# Side-chain replacements in a minibinder against a bacterial HIT domain protein

A protein surface that mixes charged side chains, exposed backbone and hydrophobic groups sets a binder a difficult problem: it must displace water while making up for the hydrogen bonds that water provides. The site here, on a bacterial HIT domain-containing protein, spreads that mixture over strands, loops and helices. Structures and binding effects alike are computed rather than measured, and either could be mistaken.

Target sequence: MCYDKNNTFAKILRGDIPSNTIYEDYYTLAFKDIDPCTPFHVLIVPKGDYVSLSDFSQKASDSEILGFVRAIGNIIYQFNLAEKGYRIVANSGSDANQEVLHFHLHMLAGRKLGSMCK

Starting minibinder, 94 residues: SKELVADIDGVRIHVTVADGVLRATLRDKEGVFISEIPLRGPEDYAEMATMVQRFINTVRRKLGKSEDPRVREVLEELERLRREVERLAEEARQ

Modelled complex:
């Protein structure tokens, strides 16, 4: 599957359209989901051109991978999410309803999240 | 080295450019936060310019309805920084 540089998150990353950014560093951008399903609902993306988690794991450099995971931890700390808890979801492919083909994580928090798989 | 510090309507802004690092933070009751980008070479200036623009957009979103005249001053300083970084980024693209 080929990366499409015209996807919405690619446009956000290069600044072509705005986002409600809540965290950024050299490797990673995080911004509020425009249609949140929890009080805290943030999308976390690496800055490189990767379509899915598996694509990221296979093609990204060690520093990109380490930087991305460290950024997730930084967000958890900065927004004080560890005590009450959070859920991280990576959707890939049509069975998971991936709508934007740029690898991203959903981070969900701020209320009880219910059971997996319903 | 440059430093911008402001605390307006409960929004604390802190931007520094020192020791080859741009660090920009915004903190309010929601905890919004943008952090640092090290200058590792000319290619980083384009990324830094984009980051500064996103930070300006965040400041406008958080303080756009404020009547405090310091908001305009803060935005003007941030725009000056963005233009300087963008000039360096343009040089790096050549």
């Amino acid at each position: 599957m080929c990366y499409d540089k015209n996807n919405t998150f690619a446009k956000i990353l290069r600044g072509d359209i705005p986002s409600n950014t809540i965290y950024e560093d050299y490797y990673t951008l995080a911004f509020k989901d425009i249609d949140p399903c929890t009080p805290f609902h943030v999308l976390i993306v690496p800055k490189g051109d990767y379509v899915s988690l598996s694509d990221f794991s296979q093609k990204a450099s060690d520093s990109e991978i380490l930087g991305f995971v460290r950024a997730i931890g930084n967000i958890i700390y900065q927004f004080n999410l560890a005590e009450k808890g959070y859920r991280i979801v990576a959707n890939s492919g049509s069975d998971a309803n991936q709508e934007v083909l740029h690898f991203h994580l959903h981070m969900l928090a701020g209320r009880k999240l219910g059971s997996m798989c319903k | 080295s440059k430093e911008l510090v402001a605390d307006i309507d409960g929004v604390r802004i802190h931007v520094t450019v020192a020791d080859g690092v741009l660090r920009a933070t915004l903190r309010d009751k929601e905890g919004v936060f943008i952090s640092e980008i090290p200058l590792r070479g000319p290619e980083d200036y384009a990324e830094m310019a984009t980051m500064v623009q996103r930070f300006i957009n965040t400041v406008r979103r958080k303080l756009g309805k404020s009547e405090d005249p310091r908001v305009r001053e803060v935005l003007e300083e941030l725009e000056r920084l963005r233009r300087e970084v963008e000039r360096l980024a343009e040089e790096a693209r050549q």

Each candidate is made from the working design, the best so far, and compared with it. All replacements are in the binder.

## R to V at position 54

Binder R54, on the first helix, forms a salt bridge with target E24 and hydrogen bonds to the backbone of target I12 and L13. It also rests against target L29, near the like charge of K47. Valine yields a binder predicted to grip the target far less firmly than the working design.

No reliable pose emerges. A short hydrocarbon side chain presumably cannot replace arginine's reach, charge or hydrogen bonds, and R54 stays.

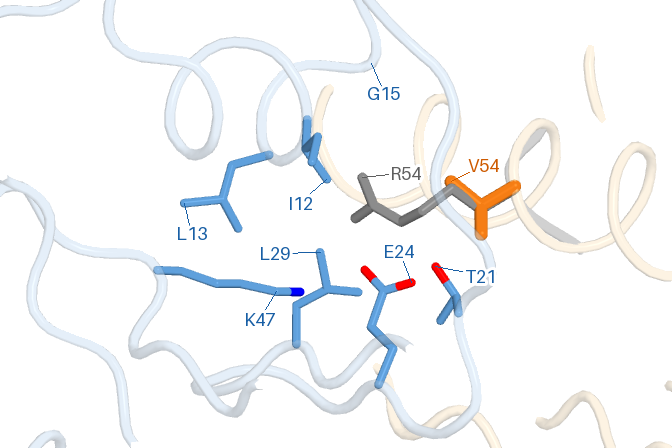
R to V at position 54, laid onto the earlier pose near target I12, L13, E24 and L29, with the old side chain gray, the new one orange and target residues blue. The close-ups each come from a single predicted structure, whose polar contacts are dashed; the discussion ignores those that don't recur across predictions.

## R to S at position 61

Binder R61, further along the same helix, lies against target N20 and hydrogen bonds to it. For the serine variant, we'd expect binding to be weaker than the working design's.

Its placement on the target is uncertain, but serine may be too short to cover N20. The replacement is dropped.

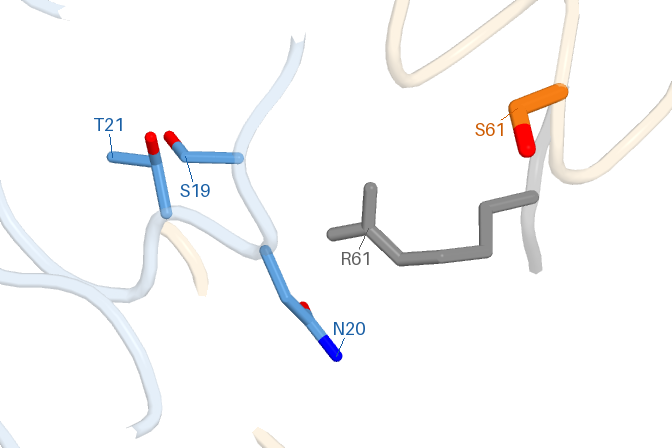
R to S at position 61, beside target S19, N20 and T21.

## S to L at position 35 and E to N at position 36

On the binder's fourth strand, S35 makes a backbone-to-backbone hydrogen bond with target E24, while E36 only grazes target E24, D25 and Y26. The model output for this pair is impaired binding to the target.

The complex is poorly defined, and neither replacement is kept. Leucine can make the same backbone bond as serine, so any harm from it might come from bulk crowding the paired strands. The asparagine could also contribute.

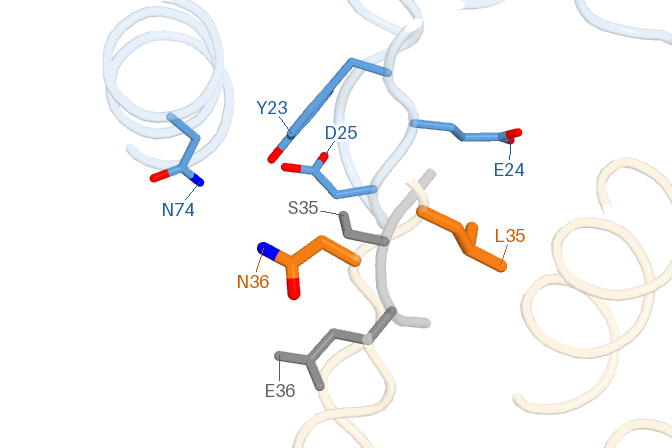
S to L at position 35 and E to N at position 36, near target Y23, E24 and D25.

## R to H at position 54

Binder R54 links target E24 with the backbone of target I12 and L13. Histidine yields a binder expected to hold the target less firmly than the working design.

No trustworthy pose is found, and arginine stays. Histidine can hydrogen bond, but it is shorter and mostly neutral, which suggests that polarity alone is insufficient here.

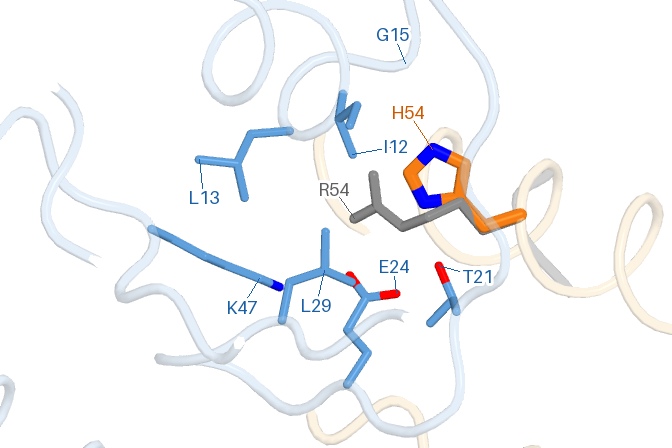
R to H at position 54, laid onto the earlier pose near target I12, L13, E24 and L29.

## F to Q at position 33 and R to W at position 40

Binder F33, on the fourth strand, brushes target I22, Y23 and E24, and binder R40, in a loop, just reaches target Y26. For this variant, we'd expect weaker binding than the working design's.

With no dependable pose, contacts cannot show whether losing one aromatic ring or adding the other is responsible. The pair is set aside.

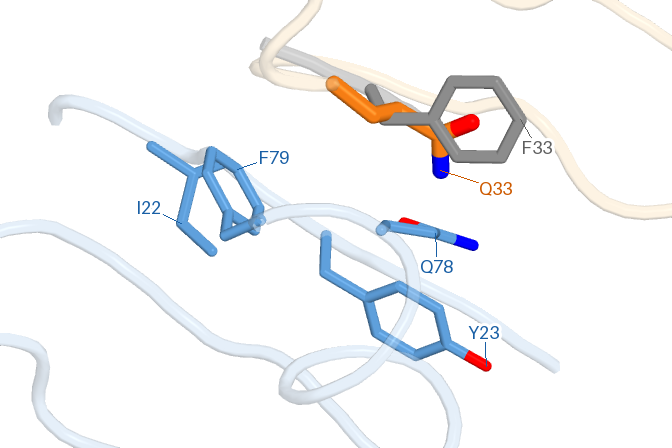
F to Q at position 33, laid onto the earlier pose near target I22, Y23, Q78 and F79.

## V to M at position 32

Binder V32, on the fourth strand, makes glancing contact with target I22 and F79. The model output for methionine is essentially unaltered binding.

The longer, flexible side chain settles against target Q78. That contact apparently adds little, and the working design keeps valine.

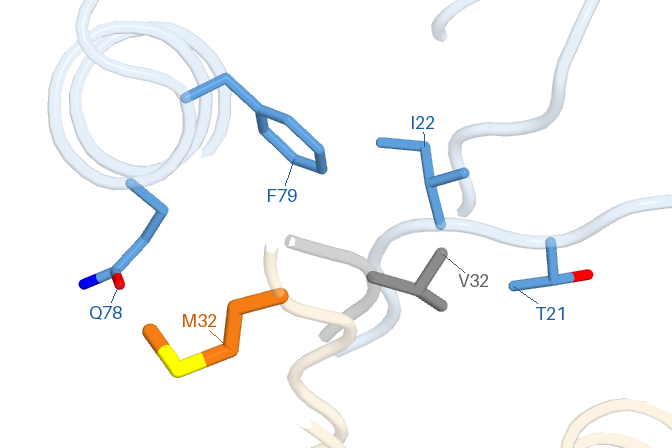
V to M at position 32, near target I22, Q78 and F79.

## E to N at position 47 and M to I at position 51

On the binder's first helix, E47 lies against target K47 and forms a salt bridge with it, but sits close to the negative charge of target E24. Binder M51 rests on that same glutamate. The pair yields a binder predicted to grip about as firmly as the working design.

Binder N47 has no steady contact, I51 still covers target E24, and binder D44 now meets target Y26. Losing an attraction and a repulsion together may roughly cancel out. Neither replacement is carried forward.

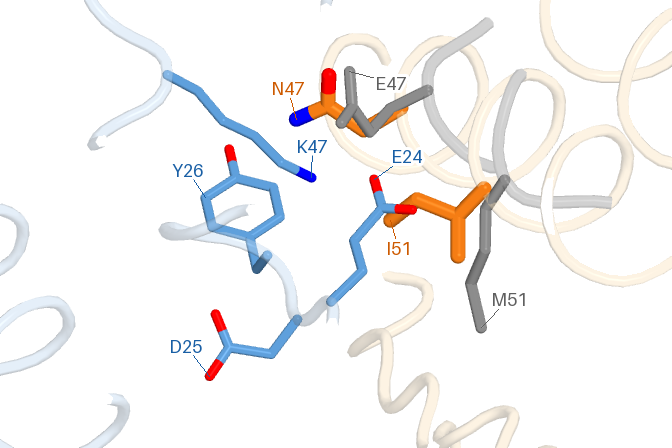
E to N at position 47 and M to I at position 51, near target E24, Y26 and K47.

## E to Q at position 30 and T to K at position 50

Binder E30, in a loop, forms a salt bridge with target K32, and T50, on the binder's first helix, skims target L13, R14 and G15. For this variant, we'd expect binding on par with the working design's.

The glutamine hardly reaches target K32, the lysine lies along target R14, and binder R61 no longer rests against target N20. Either the salt bridge is worth little or the new contact offsets its loss. The working design is unchanged.

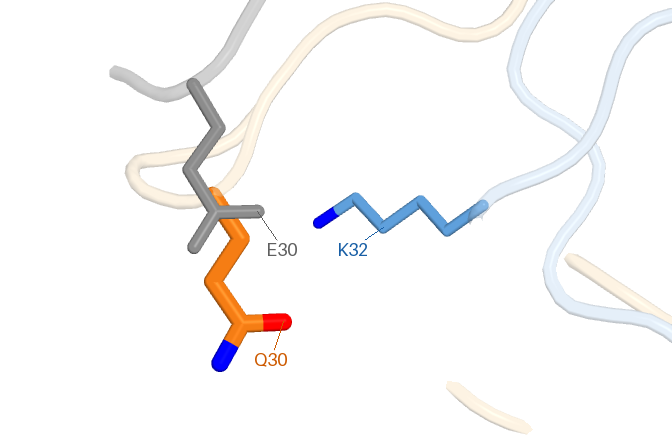
E to Q at position 30, beside target K32.

## S to T at position 35 and D to L at position 44

Binder S35 pairs its backbone with target E24, and D44, on the binder's first helix, lightly touches target Y26. The model output for these replacements is impaired binding.

The candidate has no convincing pose and is dropped. Threonine's branch may crowd the strand pairing, or leucine may suit the area around Y26 poorly; the effects are not separated.

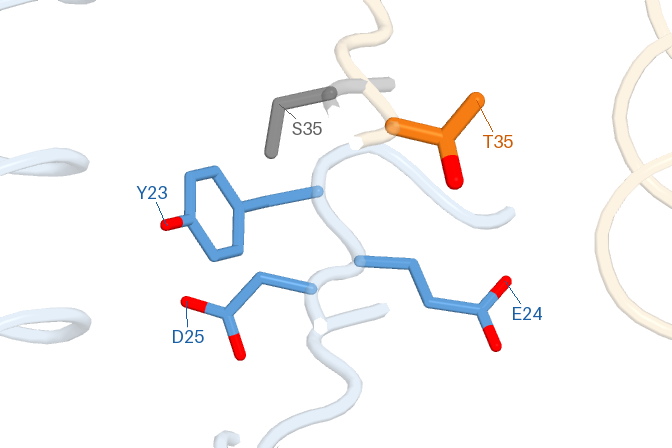
S to T at position 35, beside target Y23, E24 and D25.

## V to E at position 32 and S to L at position 35

Binder V32 sits at the fringe of target I22 and F79, while S35 bonds to the backbone of target E24. Replacing both yields a binder computed to grip far less firmly than the working design.

No clear pose results, and both are discarded. A charge beside hydrophobic target residues could be costly, adding to any crowding from the leucine, although neither replacement is tested alone.

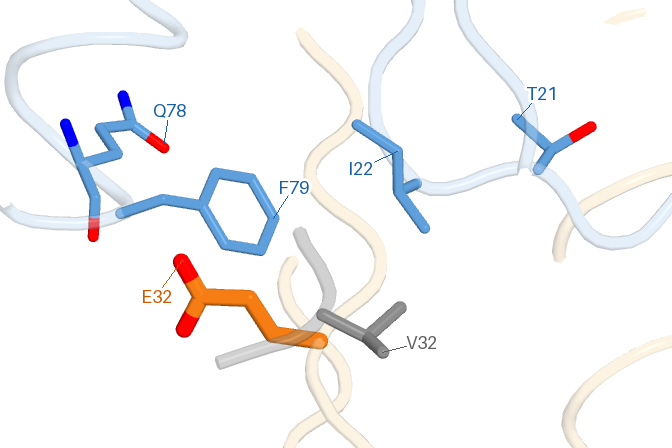
V to E at position 32, near target I22, Q78 and F79.

## R to A at position 40 and T to R at position 50

Binder R40 has only slight contact with target Y26, as does binder T50 with target L13, R14 and G15. For this variant, we'd expect binding to roughly match the working design's.

Alanine makes no lasting contact, and the new arginine lies against target R14. Binder D44 gains packing and a backbone hydrogen bond with target Y26, and binder M51 reaches target D25. However, the salt bridge to target K32 disappears, as do the hydrogen bonds to target I12 and N20. Gains and losses seem to balance, and the pair is not kept.

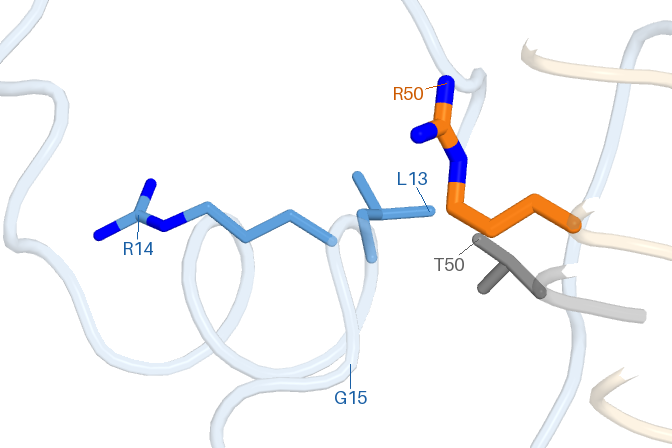
T to R at position 50, beside target L13, R14 and G15.

## V to L at position 32 and M to N at position 51

Binder V32 grazes target I22 and F79, and binder M51 covers target E24. The model output for this pair is severely impaired binding.

The candidate cannot be placed reliably and is dropped. Since position 32 tolerates methionine, suspicion falls on the asparagine, which lacks the hydrophobic surface that methionine and isoleucine offer at position 51. That remains an inference.

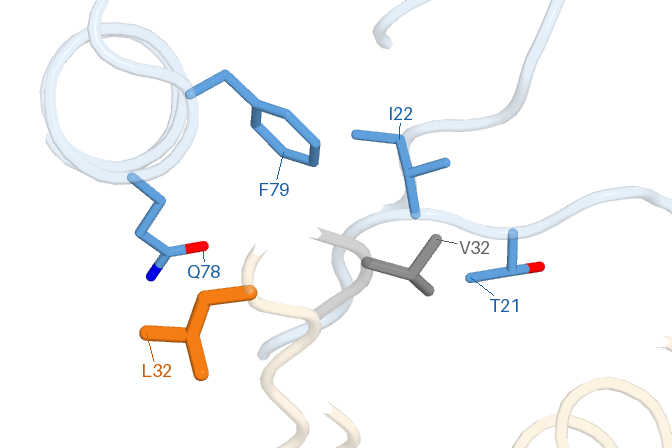
V to L at position 32, laid onto the earlier pose near target I22, Q78 and F79.

## I to K at position 34 and R to L at position 61

Binder I34, on the fourth strand, lightly touches target I22 and E24, while binder R61 lies against target N20 and hydrogen bonds to it. These replacements yield a binder predicted to hold on less firmly than the working design.

The pose is uncertain, and neither is kept. Lysine might put a charge where the strands need to shed water, but this candidate alone cannot distinguish that from an effect of the leucine.

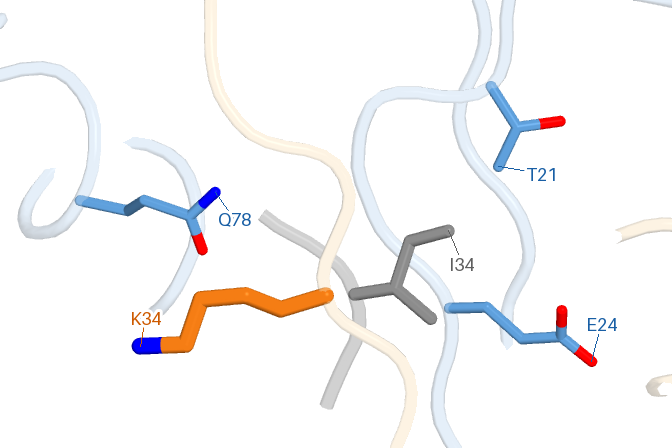
I to K at position 34, near target T21, E24 and Q78.

## F to S at position 33 and E to R at position 47

Binder F33 brushes target I22, Y23 and E24. Binder E47 forms a salt bridge with target K47 while sitting near the like charge of target E24. For this variant, we'd expect binding to be stronger than the working design's.

Serine fits against target I22. Arginine lies along target Y26 and K47 and hydrogen bonds to the Y26 backbone. Binder E36 also gains a backbone pairing with target Y26, and binder M51 meets target D25. The small serine may let the strands approach, while arginine may add reach and relieve repulsion from E24. Neither can be credited alone, and both enter the working design.

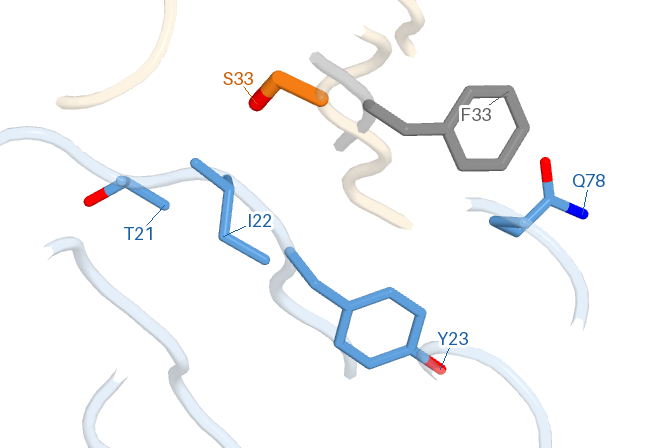
F to S at position 33, near target T21, I22, Y23 and Q78.

## R to W at position 54

In the new working design, binder R54 still bonds to target E24, I12 and L13, and rests against target T21 and L29. The model output for tryptophan is impaired binding.

The binder adopts a different pose, with the ring against target Y26, K47, G48 and E64. Bulk apparently cannot reproduce arginine's polar network, so R54 is retained.

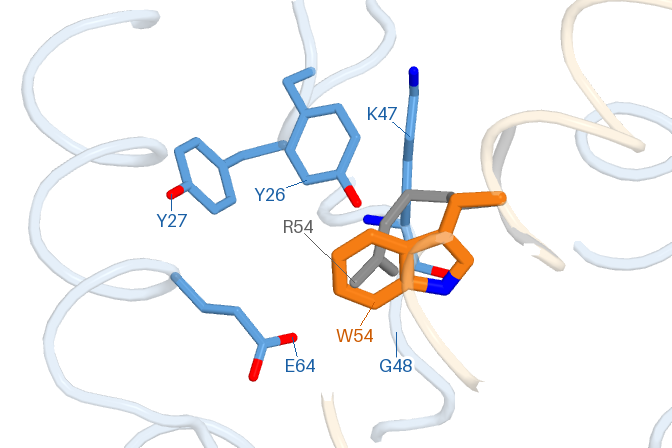
R to W at position 54, with the old binder laid onto the new pose near target Y26, K47, G48 and E64.

## T to L at position 58 and R to L at position 61

Binder T58 has no steady target contact, and R61, a turn further along the first helix, touches and hydrogen bonds to target N20. The leucines yield a binder predicted to grip far more firmly than the working design.

Both now press against target N20. Elsewhere, binder R40 settles against target Y26 and Y27 and hydrogen bonds to the latter. Binder I34 loses contact with target Y23, and binder E36 and R47 lose their hydrogen bonds to the backbone of target Y26.

Leucine favors helices, and the pair plausibly gives N20 a broad surface to rest on. Because L61 also appears in a lower-ranked candidate with lysine at position 34, its value on its own is unknown. Both leucines are carried forward.

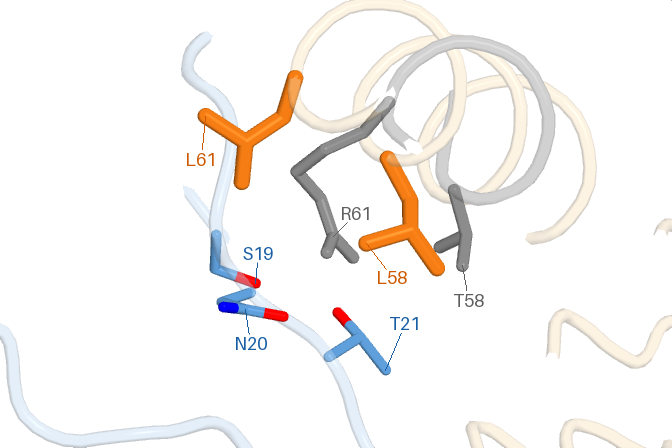
T to L at position 58 and R to L at position 61, beside target S19, N20 and T21.

## V to F at position 85

Binder V85 sits on the second helix and has no persistent contact with the target. For the phenylalanine variant, we'd expect stronger binding than the working design's.

The ring makes no steady target contact either, so the contacts do not explain the gain. Better packing within the binder is one possibility. F85 joins the working design.

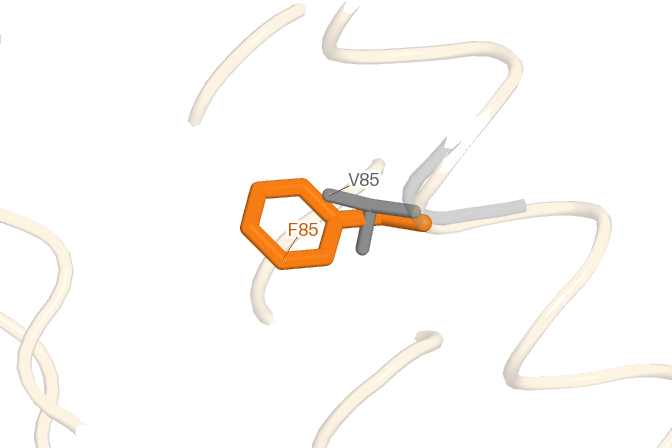
V to F at position 85, with no target residue close enough to be drawn.

## R to L at position 47 and N to R at position 57

Binder R47 rests on target Y26. N57, also on the binder's first helix, hydrogen bonds to the backbone of target G15 and touches P18. The model output for this pair is impaired binding.

Leucine still meets target Y26, though binder P38 no longer does. The new arginine stretches along target G15, D16, I17 and P18, bonding to the backbone of G15 and D16. These added contacts do not account for the decline, which might reflect looser packing around Y26 or the cost of ordering a long side chain. Neither replacement is kept.

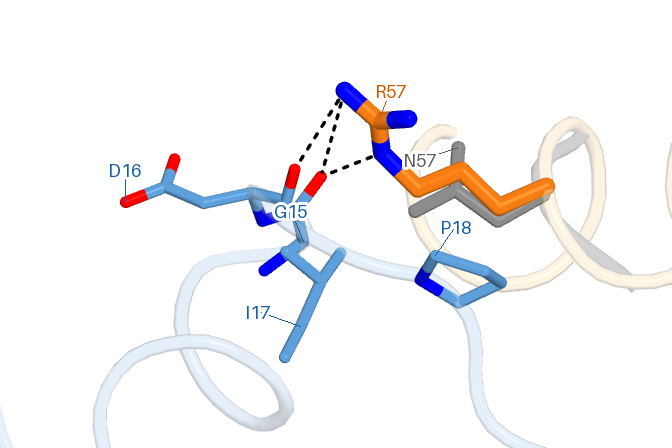
N to R at position 57, beside target G15, D16, I17 and P18.

## Q to L at position 53

Binder Q53, on the first helix, lies against target G15. Leucine yields a binder expected to grip about as firmly as the working design.

It covers the same glycine, which suggests that this contact does not need an amide. Glutamine stays.

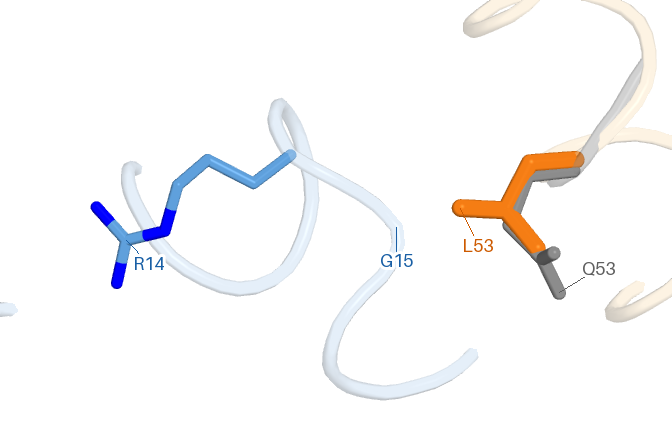
Q to L at position 53, beside target R14 and G15.

## The overall best design

The best design carries F to S at position 33, E to R at position 47, T to L at position 58, R to L at position 61 and V to F at position 85. It is predicted to bind far better than the start, with a confidently modelled interface.

Final sequence: SKELVADIDGVRIHVTVADGVLRATLRDKEGVSISEIPLRGPEDYARMATMVQRFINLVRLKLGKSEDPRVREVLEELERLRREFERLAEEARQ

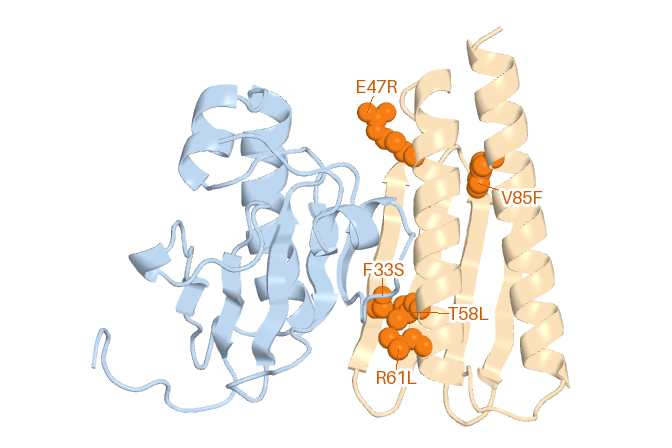
The whole final complex, with the target pale blue, the binder pale orange and side chains that differ from the start as orange spheres.

## What this target wants from a binder

The predictions most clearly favor arginine at binder position 54, where it joins target E24 to the backbone of target L13. Valine, histidine and tryptophan all fall short. On the same helix, they favor a hydrophobic residue at position 51 over target E24, and leucines together at positions 58 and 61 against target N20.

They also favor a binder strand paired with the target's, in the final design through backbone bonds from positions 34 and 36 to target I22 and E24. That strand carries small serines at positions 33 and 35 and isoleucine at 34. Nearby, binder I37, P38, R40, D44 and R47 surround target Y26, with the support for R47 coming jointly with S33. Phenylalanine at position 85 is favored without steady target contact, while positions 30, 50 and 53 appear more permissive.

The predictions argue against replacing binder R54 or shortening position 61 to serine. With less certainty, because these replacements come in pairs, they also discourage larger side chains at position 35, charges at positions 32 and 34, and a small polar residue at position 51.